A nanobody against a DUF4160 domain-containing protein

The target was a DUF4160 domain-containing protein from Pseudomonadota.

Target sequence: MLPFRLTVLRVVGLRFHFYSDEGTEPAHIHVDAGDAECKFWLSPVALARNRGMSAVDIRKIERLVYEYQVFLLEKYDDFQRQ

Starting nanobody, numbered sequentially along the chain: QVQLAESGGGLVQAGGSLRLSCAASGRTSSLFAMGWFRQAPGKERDFVAGINLSIGSTYYADSVKGRFTITRDNYKNTLYLQMDSLKPEDTAVYYCKGYQPTSDPFGVKSVWGQGTLVTVSS

Co-folded model of the target and the binder:
Amino acid sequence: MLPFRLTVLRVVGLRFHFYSDEGTEPAHIHVDAGDAECKFWLSPVALARNRGMSAVDIRKIERLVYEYQVFLLEKYDDFQRQ
Amino acid sequence: QVQLAESGGGLVQAGGSLRLSCAASGRTSSLFAMGWFRQAPGKERDFVAGINLSIGSTYYADSVKGRFTITRDNYKNTLYLQMDSLKPEDTAVYYCKGYQPTSDPFGVKSVWGQGTLVTVSS
């Protein structure tokens, strides 16, 4: 089965999403902007991986992850139960 | 251990207001985030509002944005939900939820309150 992406939030040109085959990792979120992407852990909020995001964008995304933290945690939990 | 107890629910006419409280007790310093959820009869439990306790940022479901306000009183260890411009579709049991770290790296566990009923009549 091919993995698919579930978009949970779009804000300021950023796409927050999960992949269908996340395995057993702790709660996290993927963020795209064009060809760039990154991954953040949700508790504590921490950058896990960066592919092409600038330092300025990483700081902006980190603040958004803090802002949406409860919502993202609940969406992750809901997605994992499917 | 953390315990959560909601209060402030009741019967109110459409257009009215209520303030819900969620009193936290126990090891409350371990909480890093909290939220309000609701469950209408026959429906799944839905996210209402959340707050990050380190920087105080808040987020609201679209259905309540502009009408509900989540706040925290750190001295009282109490989370509030001010609900204004209430509608019949806001009728639900409202739950408070707290988020704590686990011993695993990046692990999260949560605790729920027992709920408080809000009924909005037309």
């Amino acid at each position: 089965m091919l993995p698919f992406r579930l978009t949970v939030l779009r804000v300021v040109g950023l796409r927050f999403h999960f992949y269908s085959d996340e395995g057993t990792e702790p709660a996290h979120i993927h963020v795209d902007a064009g060809d760039a992407e990154c991954k953040f852990w949700l508790s504590p909020v921490a950058l896990a991986r960066n592919r092409g995001m600038s330092a300025v964008d990483i700081r902006k995304i980190e603040r958004l992850v803090y802002e949406y933290q409860v919502f993202l945690l609940e969406k992750y939990d809901d997605f994992q139960r499917q | 251990q953390v315990q959560l107890a909601e209060s402030g629910g009741g019967l109110v006419q459409a257009g009215g207001s209520l303030r819900l409280s969620c009193a936290a007790s126990g090891r409350t310093s371990s909480l890093f985030a909290m939220g309000w959820f609701r469950q209408a009869p026959g429906k799944e439990r839905d996210f209402v509002a959340g707050i990050n306790l380190s920087i105080g940022s808040t987020y609201y479901a679209d259905s309540v944005k502009g009408r509900f306000t989540i706040t925290r009183d750190n001295y009282k260890n109490t989370l509030y939900l001010q609900m204004d411009s209430l509608k019949p579709e806001d009728t639900a049991v409202y739950y408070c939820k707290g988020y704590q770290p686990t011993s695993d790296p990046f692990g999260v566990k949560s605790v729920w309150g027992q709920g408080t009923l809000v009924t909005v009549s037309s």

All structures and binding effects described here were predicted by computation, and none was measured.

The first round made the binder replacement Y59→R in CDR2, and the design came out far behind in the prediction. The tyrosine had rested against Y68 and F71 on a target helix, whereas the arginine variant could not be placed reliably. A flexible, charged side chain was probably a poor partner for that aromatic patch.

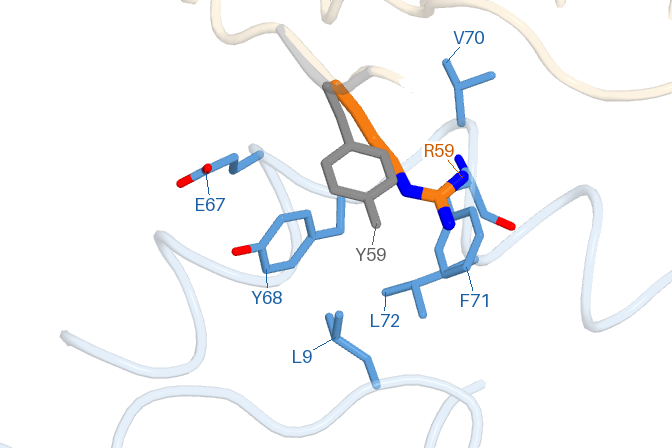
Y59→R laid onto the earlier pose near target Y68 and F71, with the old side chain gray, the new one orange and target residues blue. Here and below, any dashes link polar atoms that lie close in one sampled model; the discussion ignores those that don't recur across predictions.

Again from the starting design, I106 took the place of phenylalanine in CDR3 (F106→I), for a predicted gain. The ring had lain against target P26, W41, S43 and P44, yet isoleucine made no lasting contact. The pose shifted, bringing binder F32 onto target P44 and binder P105 onto target T24 and E25. Binder F47 left target F71, and binder S57 lost its hydrogen bond to the target Y66 backbone. The smaller side chain may have allowed a better overall seating. This became the best design so far.

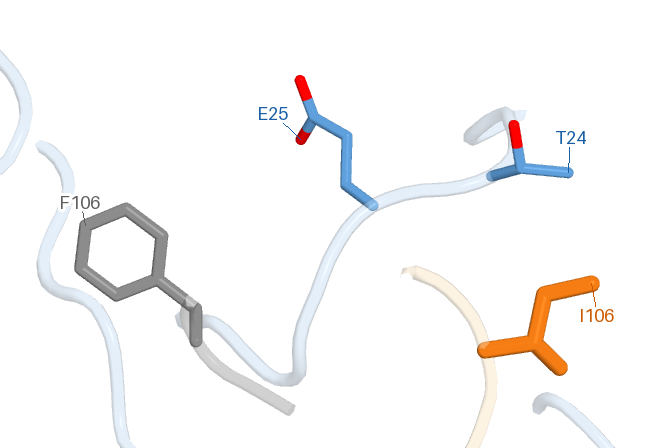
F106→I near target T24 and E25, with the old binder laid onto the new pose.

Adding A33→L in CDR1 brought a large predicted loss. Alanine had only grazed target Q69 and V70, and with leucine no dependable binding mode emerged. There may have been too little room for the larger side chain.

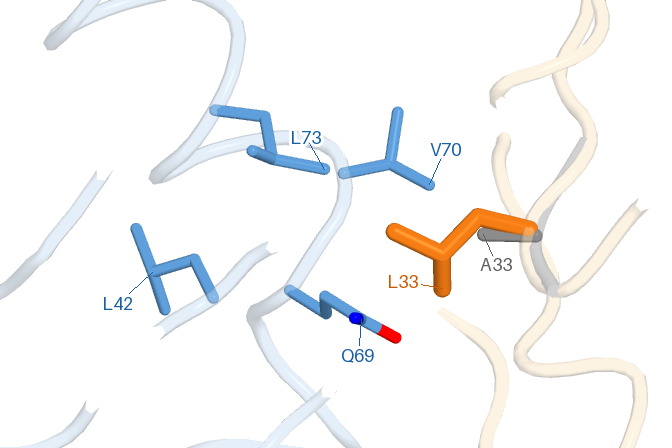
A33→L laid onto the earlier pose near target Q69 and V70.

Round four combined F32→I, Y59→L and D104→E, and predicted affinity fell. In CDR1, binder residue 32 kept target S43 but gave up P44, Q69 and L73. Binder L59 reached target Y68 but not F71, and binder E104 in CDR3 found no steady partner. Trading rings for smaller side chains apparently thinned the packing, though no single replacement could be blamed.

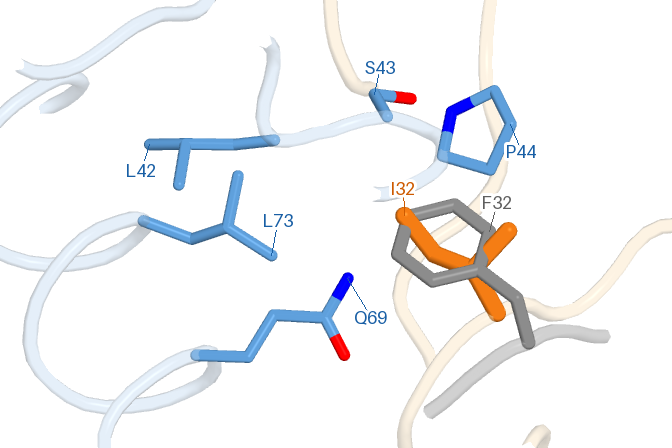
F32→I beside target S43, P44, Q69 and L73.

Together, G50→Y, Y59→D and I106→L were strongly disfavored by the calculation, which yielded no reliable complex. In CDR2, a bulky ring had replaced a glycine close to target V70, and a carboxylate had replaced the partner of target Y68 and F71. Either could have done harm, and the leucine's effect was not separable.

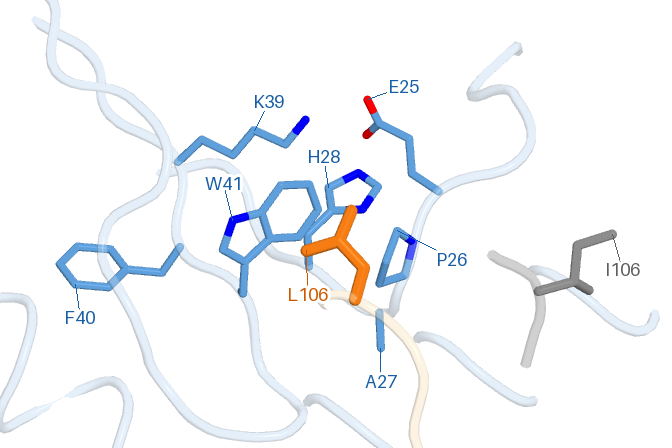
I106→L laid onto the earlier pose near target P26, A27 and W41.

With S57→T, Y59→F and P105→S, the nanobody was much less likely to bind, by the model. The original residues had touched target Y66 and E67, Y68 and F71, and T24 and E25, respectively, and the variant had no settled pose. Those contacts did not explain so large an effect from mostly conservative changes, although losing proline may have loosened CDR3.

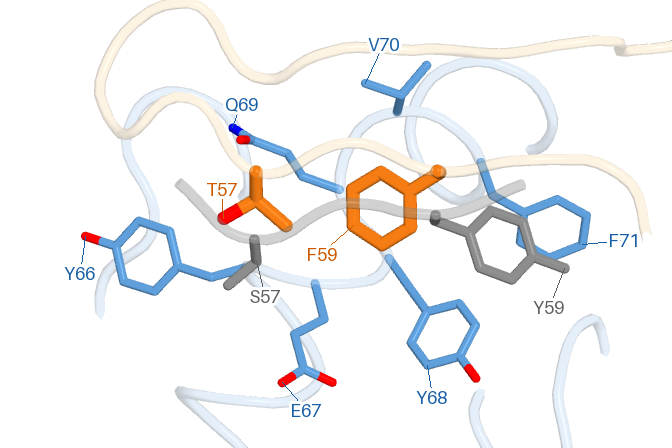
Y59→F and S57→T beside target Y66, E67, Y68 and F71.

Round seven tried S57→T, Y99→F and V108→S, which came out behind in the prediction. In CDR3, binder F99 still covered target V70 and L73 but lacked the hydroxyl that had bonded to target E74. The salt bridge from binder K97 to that glutamate also disappeared. New hydrogen bonding between binder S108 and target D77 apparently did not compensate.

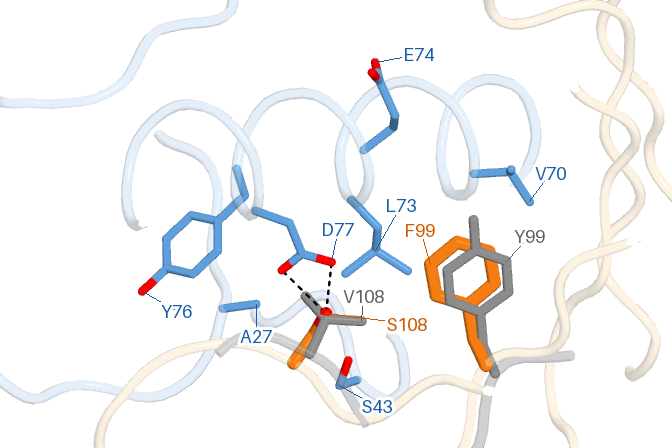
V108→S and Y99→F beside target V70, L73, E74 and D77.

Round eight tried F32→I, S54→A and G107→R, and predicted affinity rose. Where glycine in CDR3 had merely brushed target D77, arginine lay against target T24, Y76 and Q80. It hydrogen-bonded to target Q80 and the G23 backbone, and its own backbone paired with that of target A27. Binder I32 kept target S43 and P44 but lost Q69 and L73, while binder A54 in CDR2 stayed on target Y66. The arginine's reach between a target loop and helix was the likeliest source of the gain, though this round did not isolate it. All three replacements joined I106 in the best design so far.

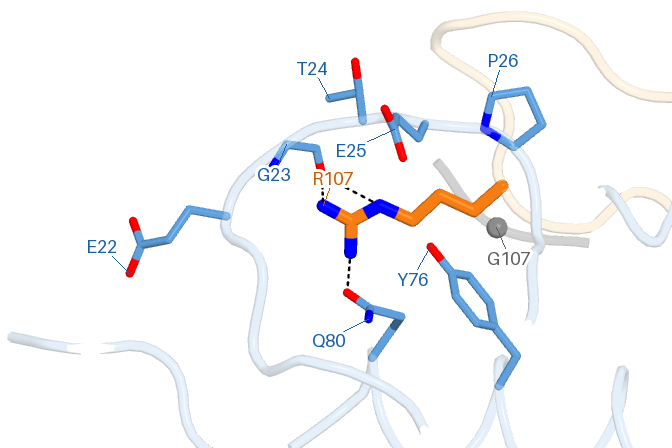
G107→R among target G23, T24, Y76 and Q80.

A large predicted loss followed when N52→S, Y59→K and P105→A were added. Binder N52 in CDR2 had hydrogen-bonded to the target Y66 backbone, and binder P105 had leaned on target T24. The variant had no trustworthy pose. Lysine facing target Y68 and F71 recalled the first round, but all three changes could have contributed.

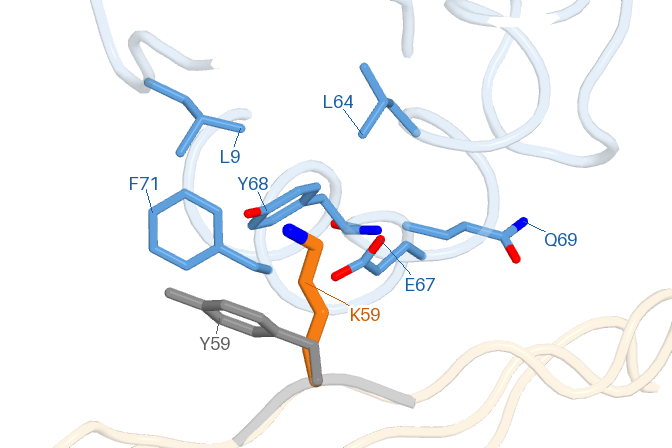
Y59→K laid onto the earlier pose near target Y68 and F71.

The set A33→G, S57→P and I106→V came out far behind in the prediction, with no defined binding mode. Binder A33 and I106 had touched the target only lightly, but binder S57 had hydrogen-bonded to the target E67 backbone. Proline, which cannot donate a hydrogen bond and restricts the chain, was a plausible cause.

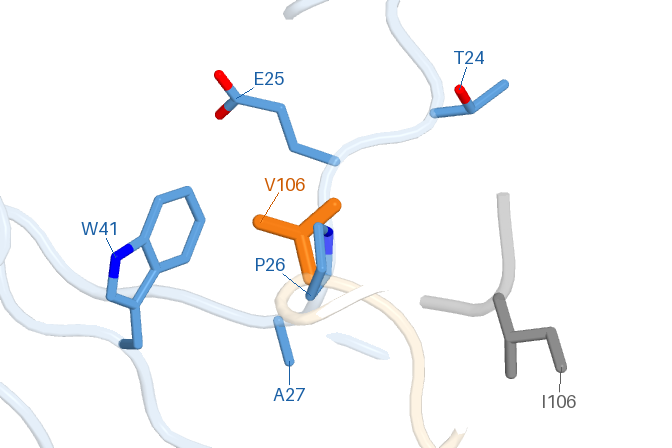
I106→V laid onto the earlier pose near target T24 and P26.

On its own, T102→F in CDR3 was disfavored by the calculation. Threonine had sat against target S43, with their backbones hydrogen-bonded. Phenylalanine held no stable contact, and binder D104 lost its hold on target T24. The larger ring seemed to disturb the way this stretch of loop lay on the target.

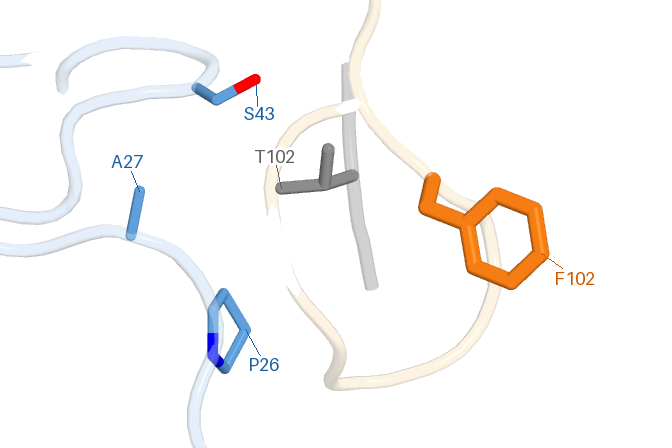
T102→F near target P26, A27 and S43.

Round twelve introduced N52→H, K97→R and T102→W, and predicted affinity fell steeply. The replaced residues had bonded to the target's Y66 backbone, E74 carboxylate and S43 backbone, respectively, and the variant could not be positioned with confidence. Each new side chain was larger, which may have upset closely spaced polar contacts.

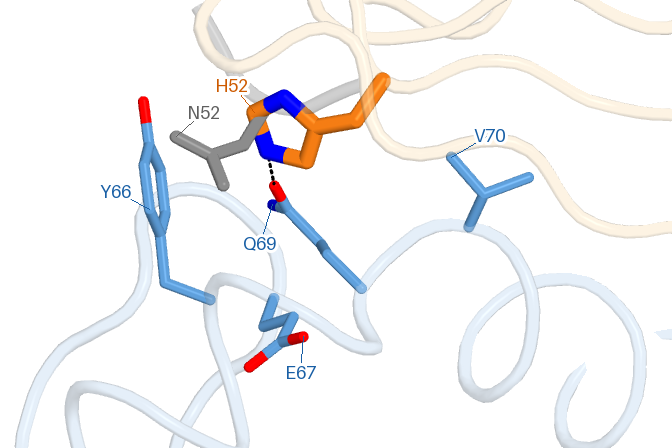
N52→H beside target Y66, E67 and Q69.

The single replacement G50→V made the design much less likely to bind, by the model. Glycine had lain just within reach of target V70, and valine left no convincing complex. As with the earlier tyrosine here, a side chain may have crowded the target helix or strained CDR2.

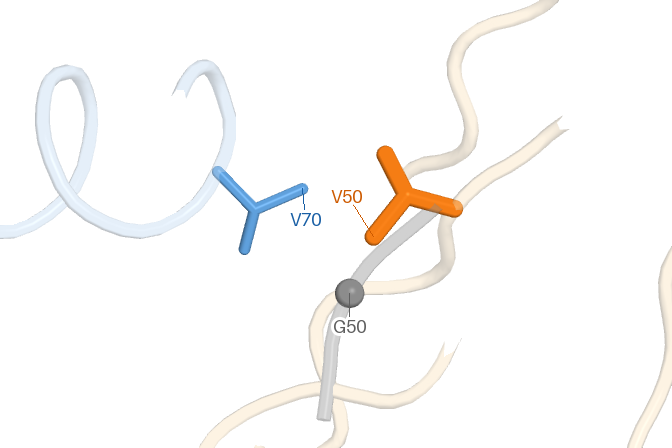
G50→V beside target V70.

Next, R107→K left the prediction about level. Lysine reproduced the arginine's packing against target T24, Y76 and Q80 and its hydrogen bonds to G23, A27 and Q80. This suggested that a long, positive side chain mattered more than the guanidinium group itself. The best design so far kept arginine.

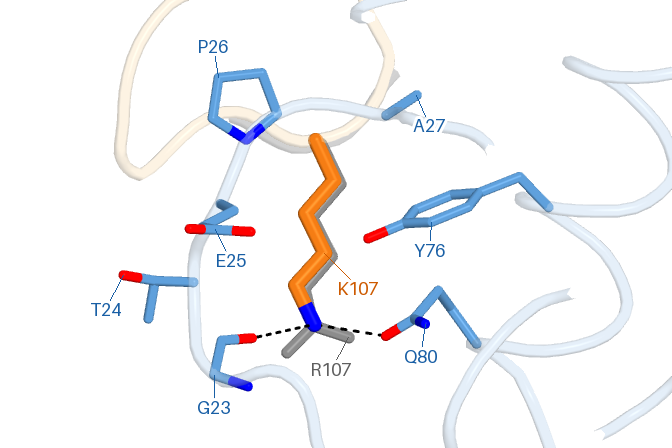
R107→K among target G23, T24, A27, Y76 and Q80.

In CDR2, S57→G gave a predicted loss. Serine had touched target E67 and bonded to its backbone, while glycine only skimmed target Y66 and E67. Farther away, binder D104 let go of target T24 and binder T102 no longer packed against target S43. The small polar side chain may have helped to steady the whole pose.

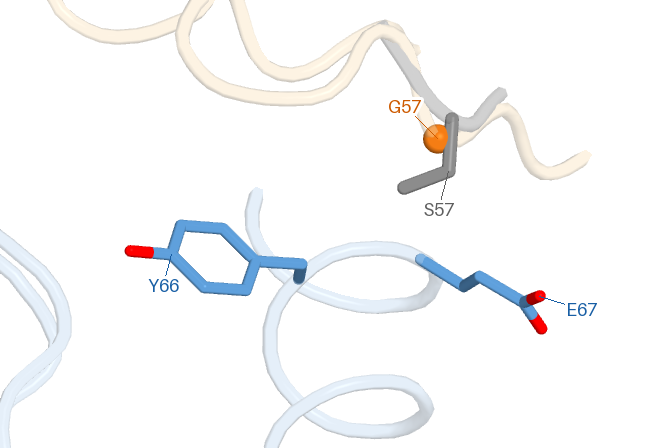
S57→G beside target Y66 and E67.

The combination L53→W, Q100→L and I106→G was heavily disfavored by the calculation, and no reliable pose remained. Binder L53 in CDR2 had lacked a regular partner, and the two CDR3 residues had made only glancing contact with target loops. The contacts did not explain this result.

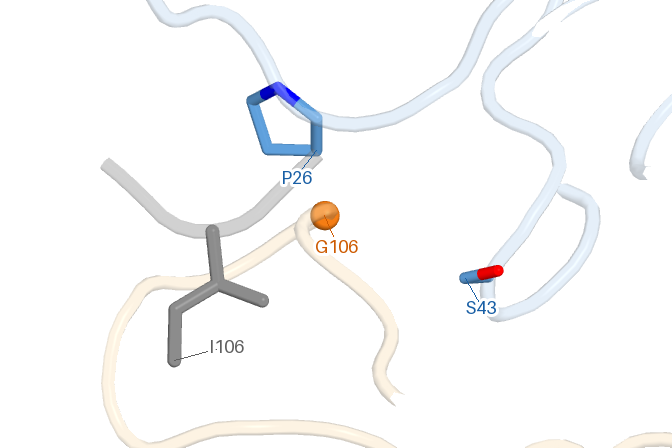
I106→G laid onto the earlier pose near target P26 and S43.

Round seventeen joined A33→L, K97→R and V108→S, for a large predicted loss. Binder K97 had paired with target E74 and binder V108 had rested on target D77, but the variant's placement was uncertain. A33→L had been similarly damaging alone and might have sufficed here.

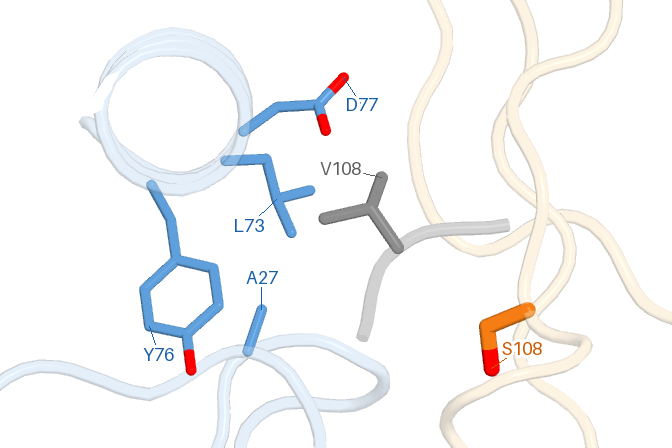
V108→S laid onto the earlier pose near target L73 and D77.

After Y99→N, predicted affinity fell sharply. Tyrosine had spread across target V70, L73 and E74 while hydrogen-bonding to the glutamate, and the variant found no clear seat. Asparagine was probably too short and polar to cover that partly hydrophobic helix face.

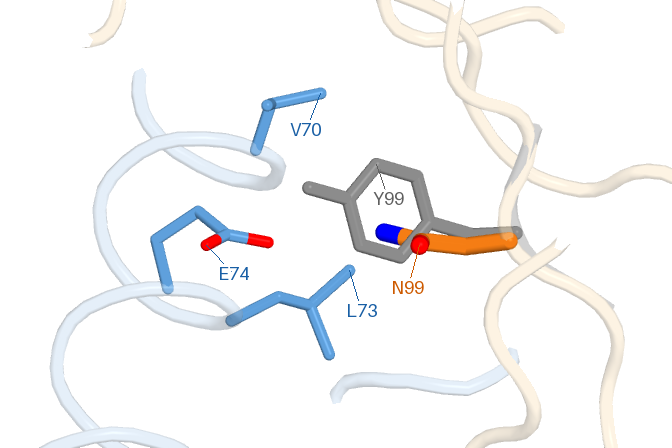
Y99→N laid onto the earlier pose near target V70, L73 and E74.

With R107→D, the design came out far behind in the prediction. Arginine had linked the target loop around T24 to Y76 and Q80, whereas aspartate gave no credible complex. It was probably too short for that span, and its charge may have been repelled by nearby target E22, E25 and D77.

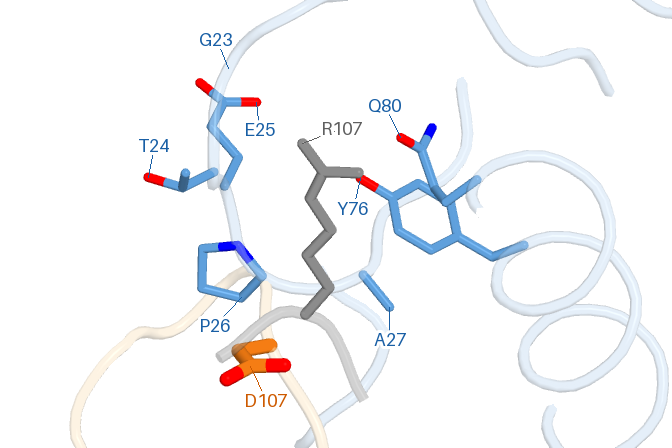
R107→D laid onto the earlier pose near target T24, E25, Y76 and Q80.

The best design overall came from round eight and carried F32→I, S54→A, F106→I and G107→R. It was far ahead of the start in the prediction, and its interface was modelled with moderate confidence.

Final sequence: QVQLAESGGGLVQAGGSLRLSCAASGRTSSLIAMGWFRQAPGKERDFVAGINLAIGSTYYADSVKGRFTITRDNYKNTLYLQMDSLKPEDTAVYYCKGYQPTSDPIRVKSVWGQGTLVTVSS

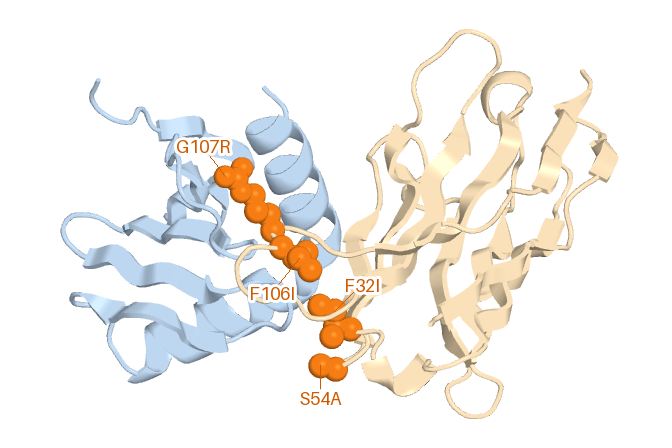
The whole final complex, with the target pale blue, the binder pale orange and side chains that differ from the start as orange spheres.

Along the target helix from Y66 to E74, the predictions favored tyrosine at binder position 59 against target Y68 and F71, and another at 99 across target V70 and L73. Binder Y99's hydroxyl and K97's charge engaged target E74, while the small polar binder residues N52 and S57 bonded to the helix backbone. Toward the target loops, the favored binder had threonine at 102 beside target S43, isoleucine rather than phenylalanine at 106, and arginine or lysine at 107 to bridge target G23 and T24 to Y76 and Q80.

In the binder, the predictions disfavored added bulk at 33, 50 and 102, a charge at 59, glycine at 57, a short polar residue at 99 and an acidic one at 107.